The target was a WYL domain-containing protein from Clostridium, possibly a single domain of the full protein. Its binding site consisted of an exposed β-strand edge and the helices and loops on either side.

Target sequence: MSNSGNILIDLSSHYKESLTQKIECIKTAINEQSLISFQYFYNKGEVDKIIEPYLLVFRWSSWYVLGYCLEREDFRLFKLNRLWSLICNKEYFDKRRVPEEKIEFDRYFSNEIKLTALFDVKVKYRLIEEYGIDSFTNLENGKLMFEIGFESSENLLSWVLSFGDSIEVIKPKEVCLELKRQAENILNKY

The starting design was a 64-residue minibinder: RRRRRRRFGPSEFEFELDGVPFYLGLRNLTREDFFDPNNPQFAWLTEAERQRVYESYLRSLRER

The structures and binding effects described here are all estimates from structure prediction, and none was measured.

At the start, the binder's second strand ran along the target's edge strand, with binder P21, Y23 and G25 making backbone hydrogen bonds to target L56 and F58. On one side of this shared sheet lay target L55, V57 and F105. On the other lay target F58, W63 and a helix bearing T20, I23 and K27, which a binder loop reached with W44. Each trial was compared with the parent, meaning the best design up to that point.

Once W44H was made, the predicted interaction with the target was undermined. In the parent, the loop tryptophan lay against target T20, I23 and W63. With histidine there, the binder could no longer be placed reliably, so its new contacts were unknown. The smaller, more polar ring was probably a poor cover for this largely hydrophobic patch. W44 stayed.

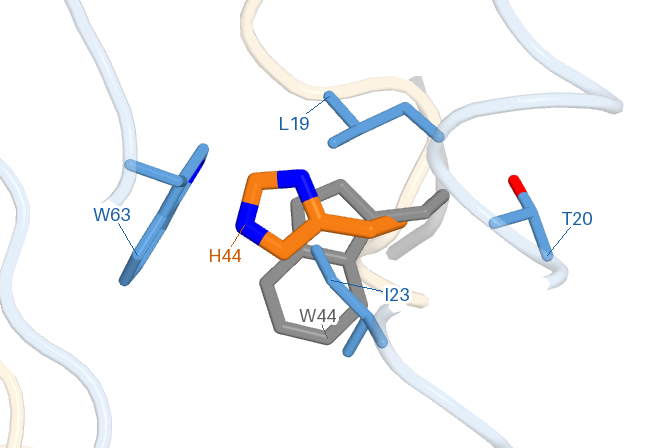
W44H overlaid on the parent's pose near target L19, T20, I23 and W63, with the old side chain in gray, the new one in orange and target residues in blue. Throughout, dashed lines are the polar contacts of just the one model drawn; the discussion ignores those that don't recur across predictions.

The next trial, F8M, made little difference to predicted binding. Neither phenylalanine nor methionine at this loop position kept a steady contact with the target. The binder settled somewhat differently, but exchanging these nonpolar side chains offered no evident advantage, and the change was not kept.

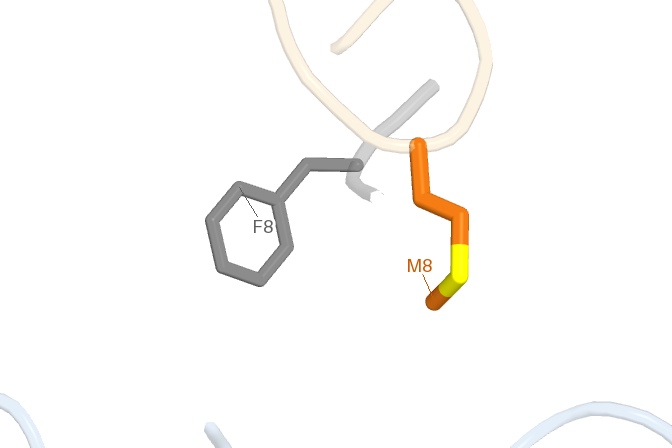
F8M, with the parent overlaid on the new pose and no target residue near enough to show.

For Q41A, the predicted consequence for complex formation was a gain. The loop glutamine had touched target F58 and made a backbone hydrogen bond to W63. Alanine kept only the F58 contact, but the binder repositioned so that its P40 met F58 and took over the bond to W63, while its F42 left F58. The shorter side chain apparently let the loop seat more favorably against these aromatic residues. This design became the parent.

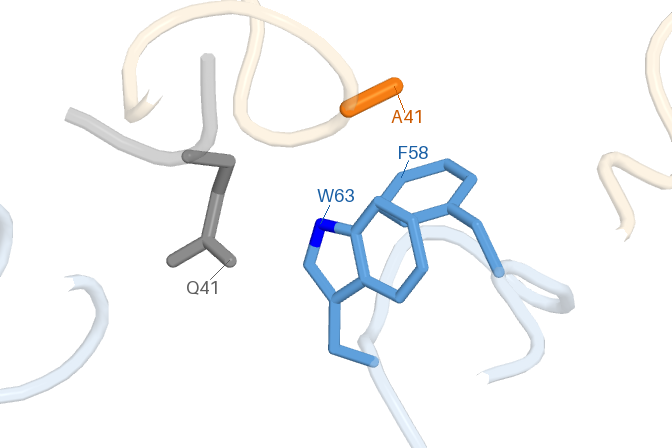
Q41A beside target F58 and W63, with the parent overlaid on the new pose.

With L24P/P37I, the binder was expected to bind far less readily. L24, in the second strand, had rested against target F58 and W63, and P37, in a loop, had made a backbone hydrogen bond to target K16. The variant had no dependable placement on the target. Proline lacks an amide hydrogen and fits poorly within a β-strand, so L24P may have distorted the pairing edge. Losing P37 could also have loosened the loop, and the trial did not separate these effects. Both changes were dropped.

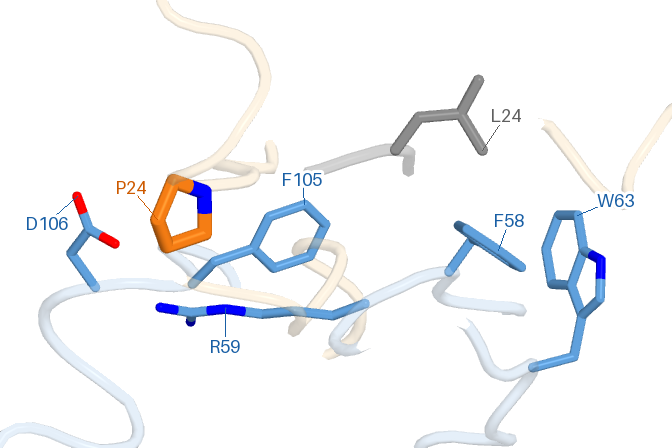
L24P overlaid on the parent's pose, with target F58, R59, W63, F105 and D106.

Once G25I was introduced, the modelled interaction was strengthened. Glycine at this strand position had offered only a backbone hydrogen bond to target F58. Isoleucine preserved that bond and, with some movement of the binder, added contacts with target R59 and F105. A β-branched side chain suits a strand, and this one probably filled space that glycine had left empty between the aromatic ring and the arginine. The change was carried forward.

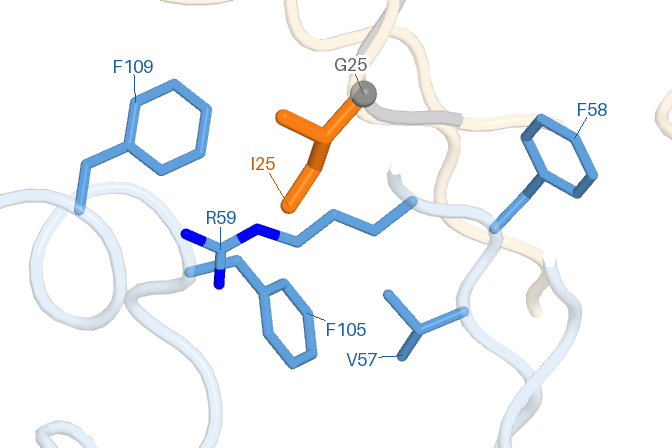
G25I among target V57, F58, R59, F105 and F109.

The pair G9K/Y23V helped predicted binding. G9, in a loop, had only grazed target F109, whereas lysine formed salt bridges with target E104 and D106. In the second strand, valine kept the tyrosine's backbone bonds to target L56 and F58 and its contact with F105, but lost those with L55 and V57. The binder also moved, bringing its P21 against L55. The charge pairing and valine's preference for strands were both plausible contributors, but neither change was tested alone. Both entered the parent.

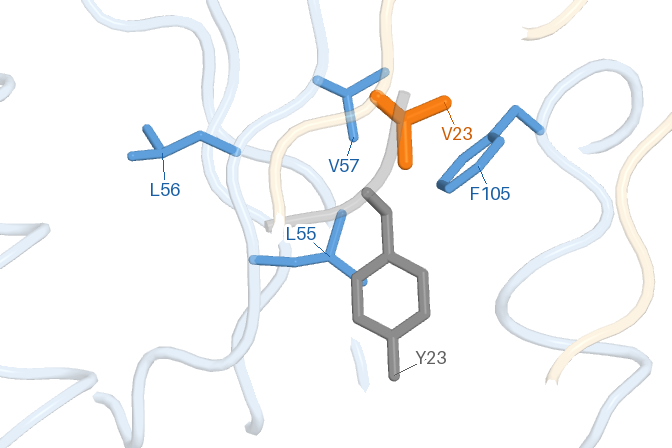
Y23V with target L55, L56, V57 and F105.

For P21L, the computed effect on complex formation was negligible. Despite some repositioning, leucine did what proline had done in the second strand, touching target L55 and making a backbone hydrogen bond with L56. The larger side chain found no additional partner, and the parent kept proline.

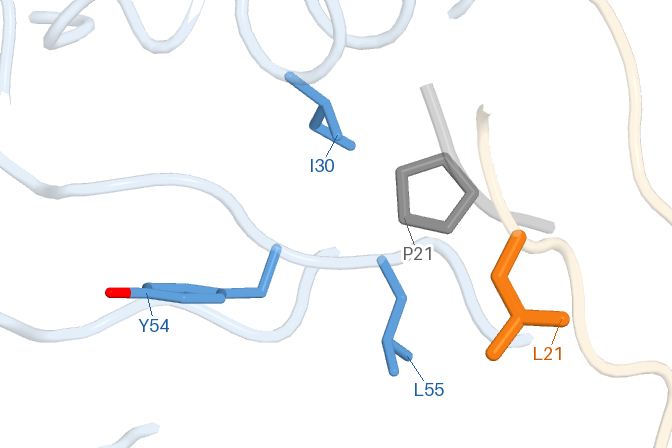
P21L near target I30, Y54 and L55.

Carrying N38D/A41Q, the binder was predicted to bind less readily. Loop position 38 had no lasting target contact as either asparagine or aspartate. The restored Q41 touched target S61 and W63 as well as F58, and reclaimed the backbone bond to W63. As the binder moved, its F42 gained contacts with F58 and W63 and its V23 with L55, but its L26 and P40 left F58, and P40 lost its bond to W63. This largely undid the loop arrangement seen after Q41A, which made glutamine the likelier cause, although the added negative charge could have contributed. Neither change was kept.

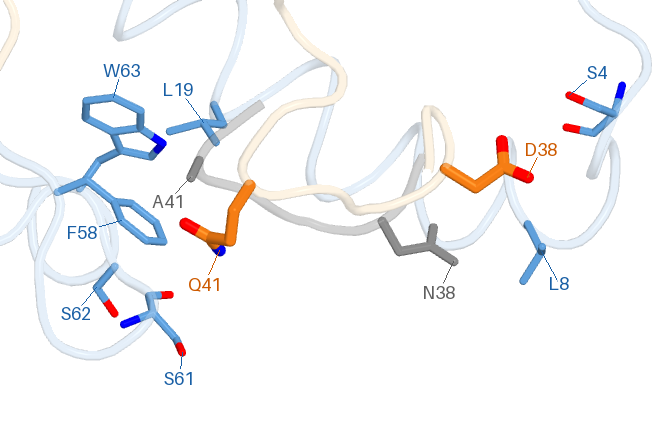
N38D/A41Q with the parent overlaid on the new pose, showing target residues including F58, S61, S62 and W63.

Once I25G/A41Q was made, the predicted interaction was severely weakened. Glycine retained the backbone bond to target F58 but gave up the isoleucine's contacts with V57, R59 and F105. Glutamine again took the W63 bond from binder P40, and binder L26 and P40 again left F58. A new salt bridge between binder E12 and target R59 evidently did not compensate. The large loss was consistent with reversing two changes that had each helped separately, and the parent stood.

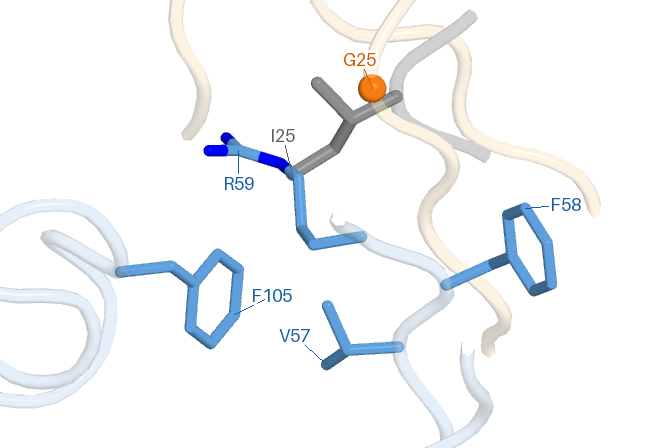
I25G with target V57, F58, R59 and F105.

R7N left predicted binding about where it was. The loop arginine had lain against target E100, while asparagine found no regular partner. The binder moved, and its K9 lost the salt bridge to target D106. These probably exposed contacts seemed to matter little individually. The change was not adopted.

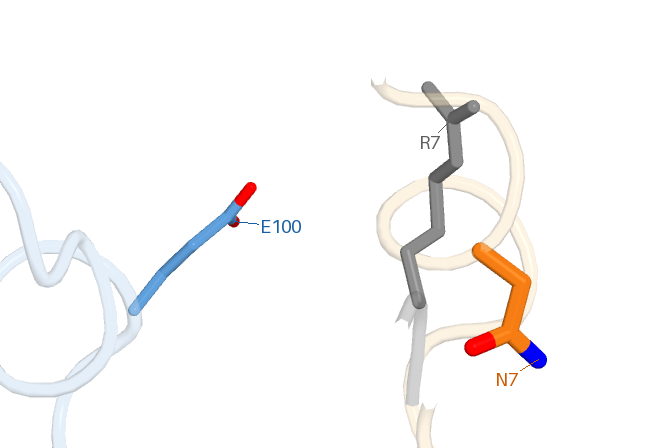
R7N near target E100.

For V20L, the result was a loss in predicted complex formation. Valine, in the second strand, had fitted against K27, I30 and N31 on the target helix. Leucine kept K27 and N31 but lost I30, and the neighboring binder P21 lost its backbone bond with target L56. Binder V23 gained contacts with target L55 and V57, without rescuing the design. The longer, differently branched side chain probably fitted this spot poorly and disturbed the end of the strand pairing. Valine was retained.

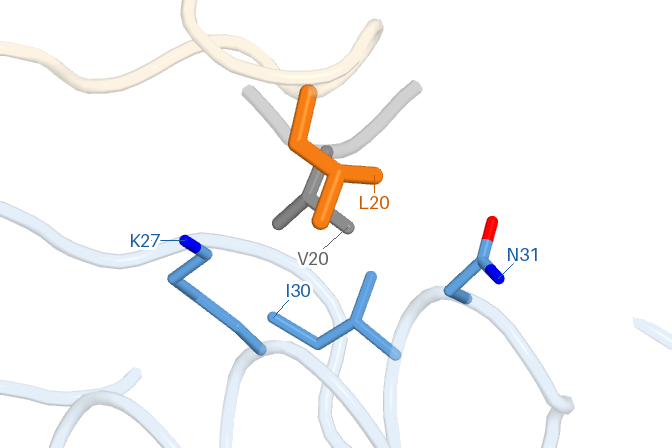
V20L against target K27, I30 and N31.

With E14W, the binder was expected to bind more readily. Glutamate in the first strand had made no consistent target contact. Tryptophan reached target L55, I103 and F105, and binder V23 also gained contacts with L55 and V57. The broad indole ring probably covered hydrophobic surface for which a charged side chain was ill suited, bringing the first strand further into the interface. This design became the parent.

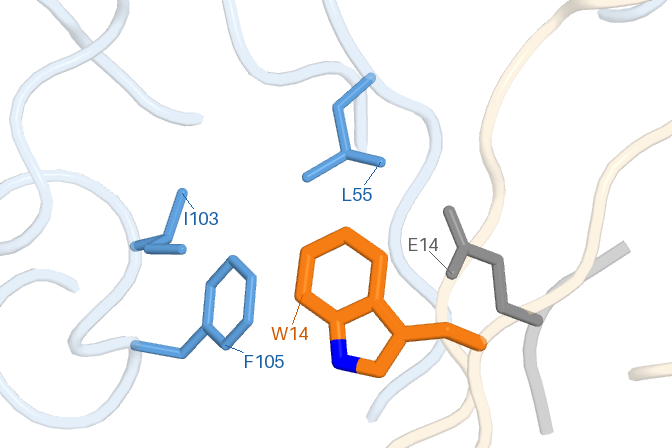
E14W with target L55, I103 and F105.

Once R5L was made, the modelled interaction remained much as in the parent. The arginine, in the N-terminal loop, had only brushed target E104. Leucine met target I103, and binder R6 gained contacts with E100 and I103, including a hydrogen bond to the I103 backbone. Meanwhile binder W14 lost I103 and binder E12 lost F105. The loop seemed to trade contacts with the first strand for no net benefit, and the change was left out.

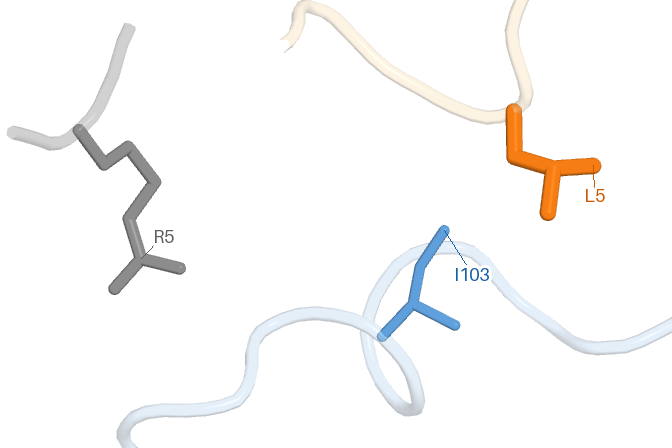
R5L beside target I103, with the parent overlaid on the new pose.

The combination R5L/P21L did not appreciably alter predicted binding. L5 again reached target I103, with the same losses at binder W14 and E12. L21 kept the backbone bond with target L56 but this time lacked the proline's contact with L55. Two changes that had been neutral separately were also neutral together, and neither was kept.

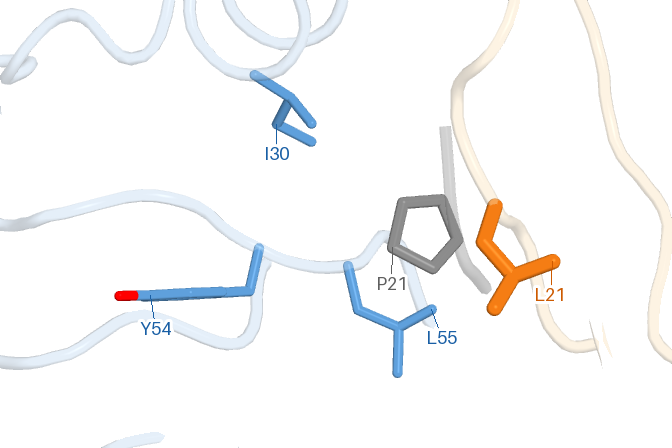
P21L, from the R5L/P21L variant, near target I30, Y54 and L55.

For S56Q, the predicted consequence was essentially no difference. This position, in the binder's second helix, had no stable target contact with either side chain. Elsewhere, binder E49 gained a salt bridge with target K27 and binder W14 lost its contact with I103, though the contacts did not show why. The parent was retained.

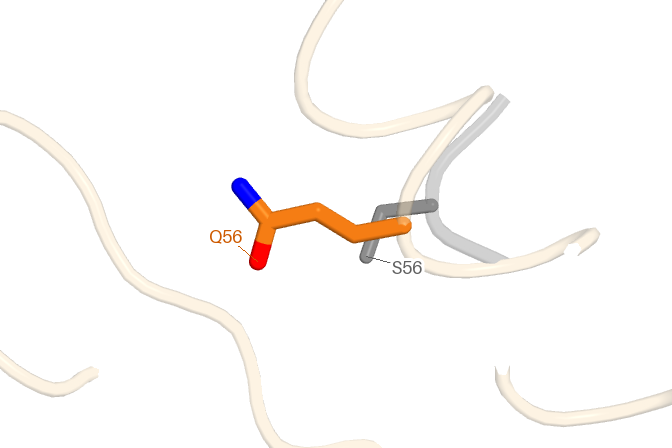
S56Q, with no target residue near enough to show.

The best design overall carried G9K/E14W/Y23V/G25I/Q41A. Its predicted binding was far better than that of the starting design, and its interface was modelled with confidence.

Final sequence: RRRRRRRFKPSEFWFELDGVPFVLILRNLTREDFFDPNNPAFAWLTEAERQRVYESYLRSLRER

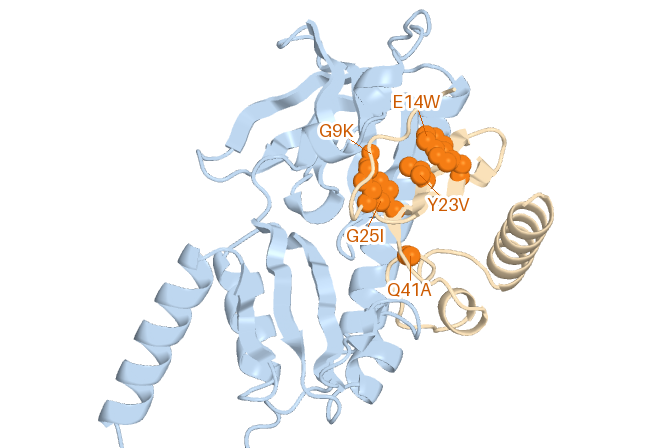
The whole final complex, with the target in pale blue, the binder in pale orange and the side chains that differ from the start as orange spheres.

For this target, the predictions favored a regular binder strand paired with target L56 and F58 through the backbones of positions 21, 23 and 25, with hydrophobic cover on both faces. On one face, they preferred a large aromatic residue at binder position 14, over target L55, I103 and F105, and isoleucine at 25, against V57, R59 and F105. Valine at 23 and lysine at 9, the latter beside target E104 and D106, were favored as a pair. On the other face, the preferred residues were a compact valine at 20 against target I30, tryptophan at 44 against T20, I23 and W63, and a small alanine at 41 that let binder P40 reach F58 and W63. Binder F22 and L24 also lined this face, though neither was changed alone.

The predictions argued against histidine at binder position 44, leucine at 20, glycine at 25, glutamine at 41 and the L24P/P37I combination. Positions 5, 7, 8, 21 and 56 tolerated the changes tried but offered no predicted gain.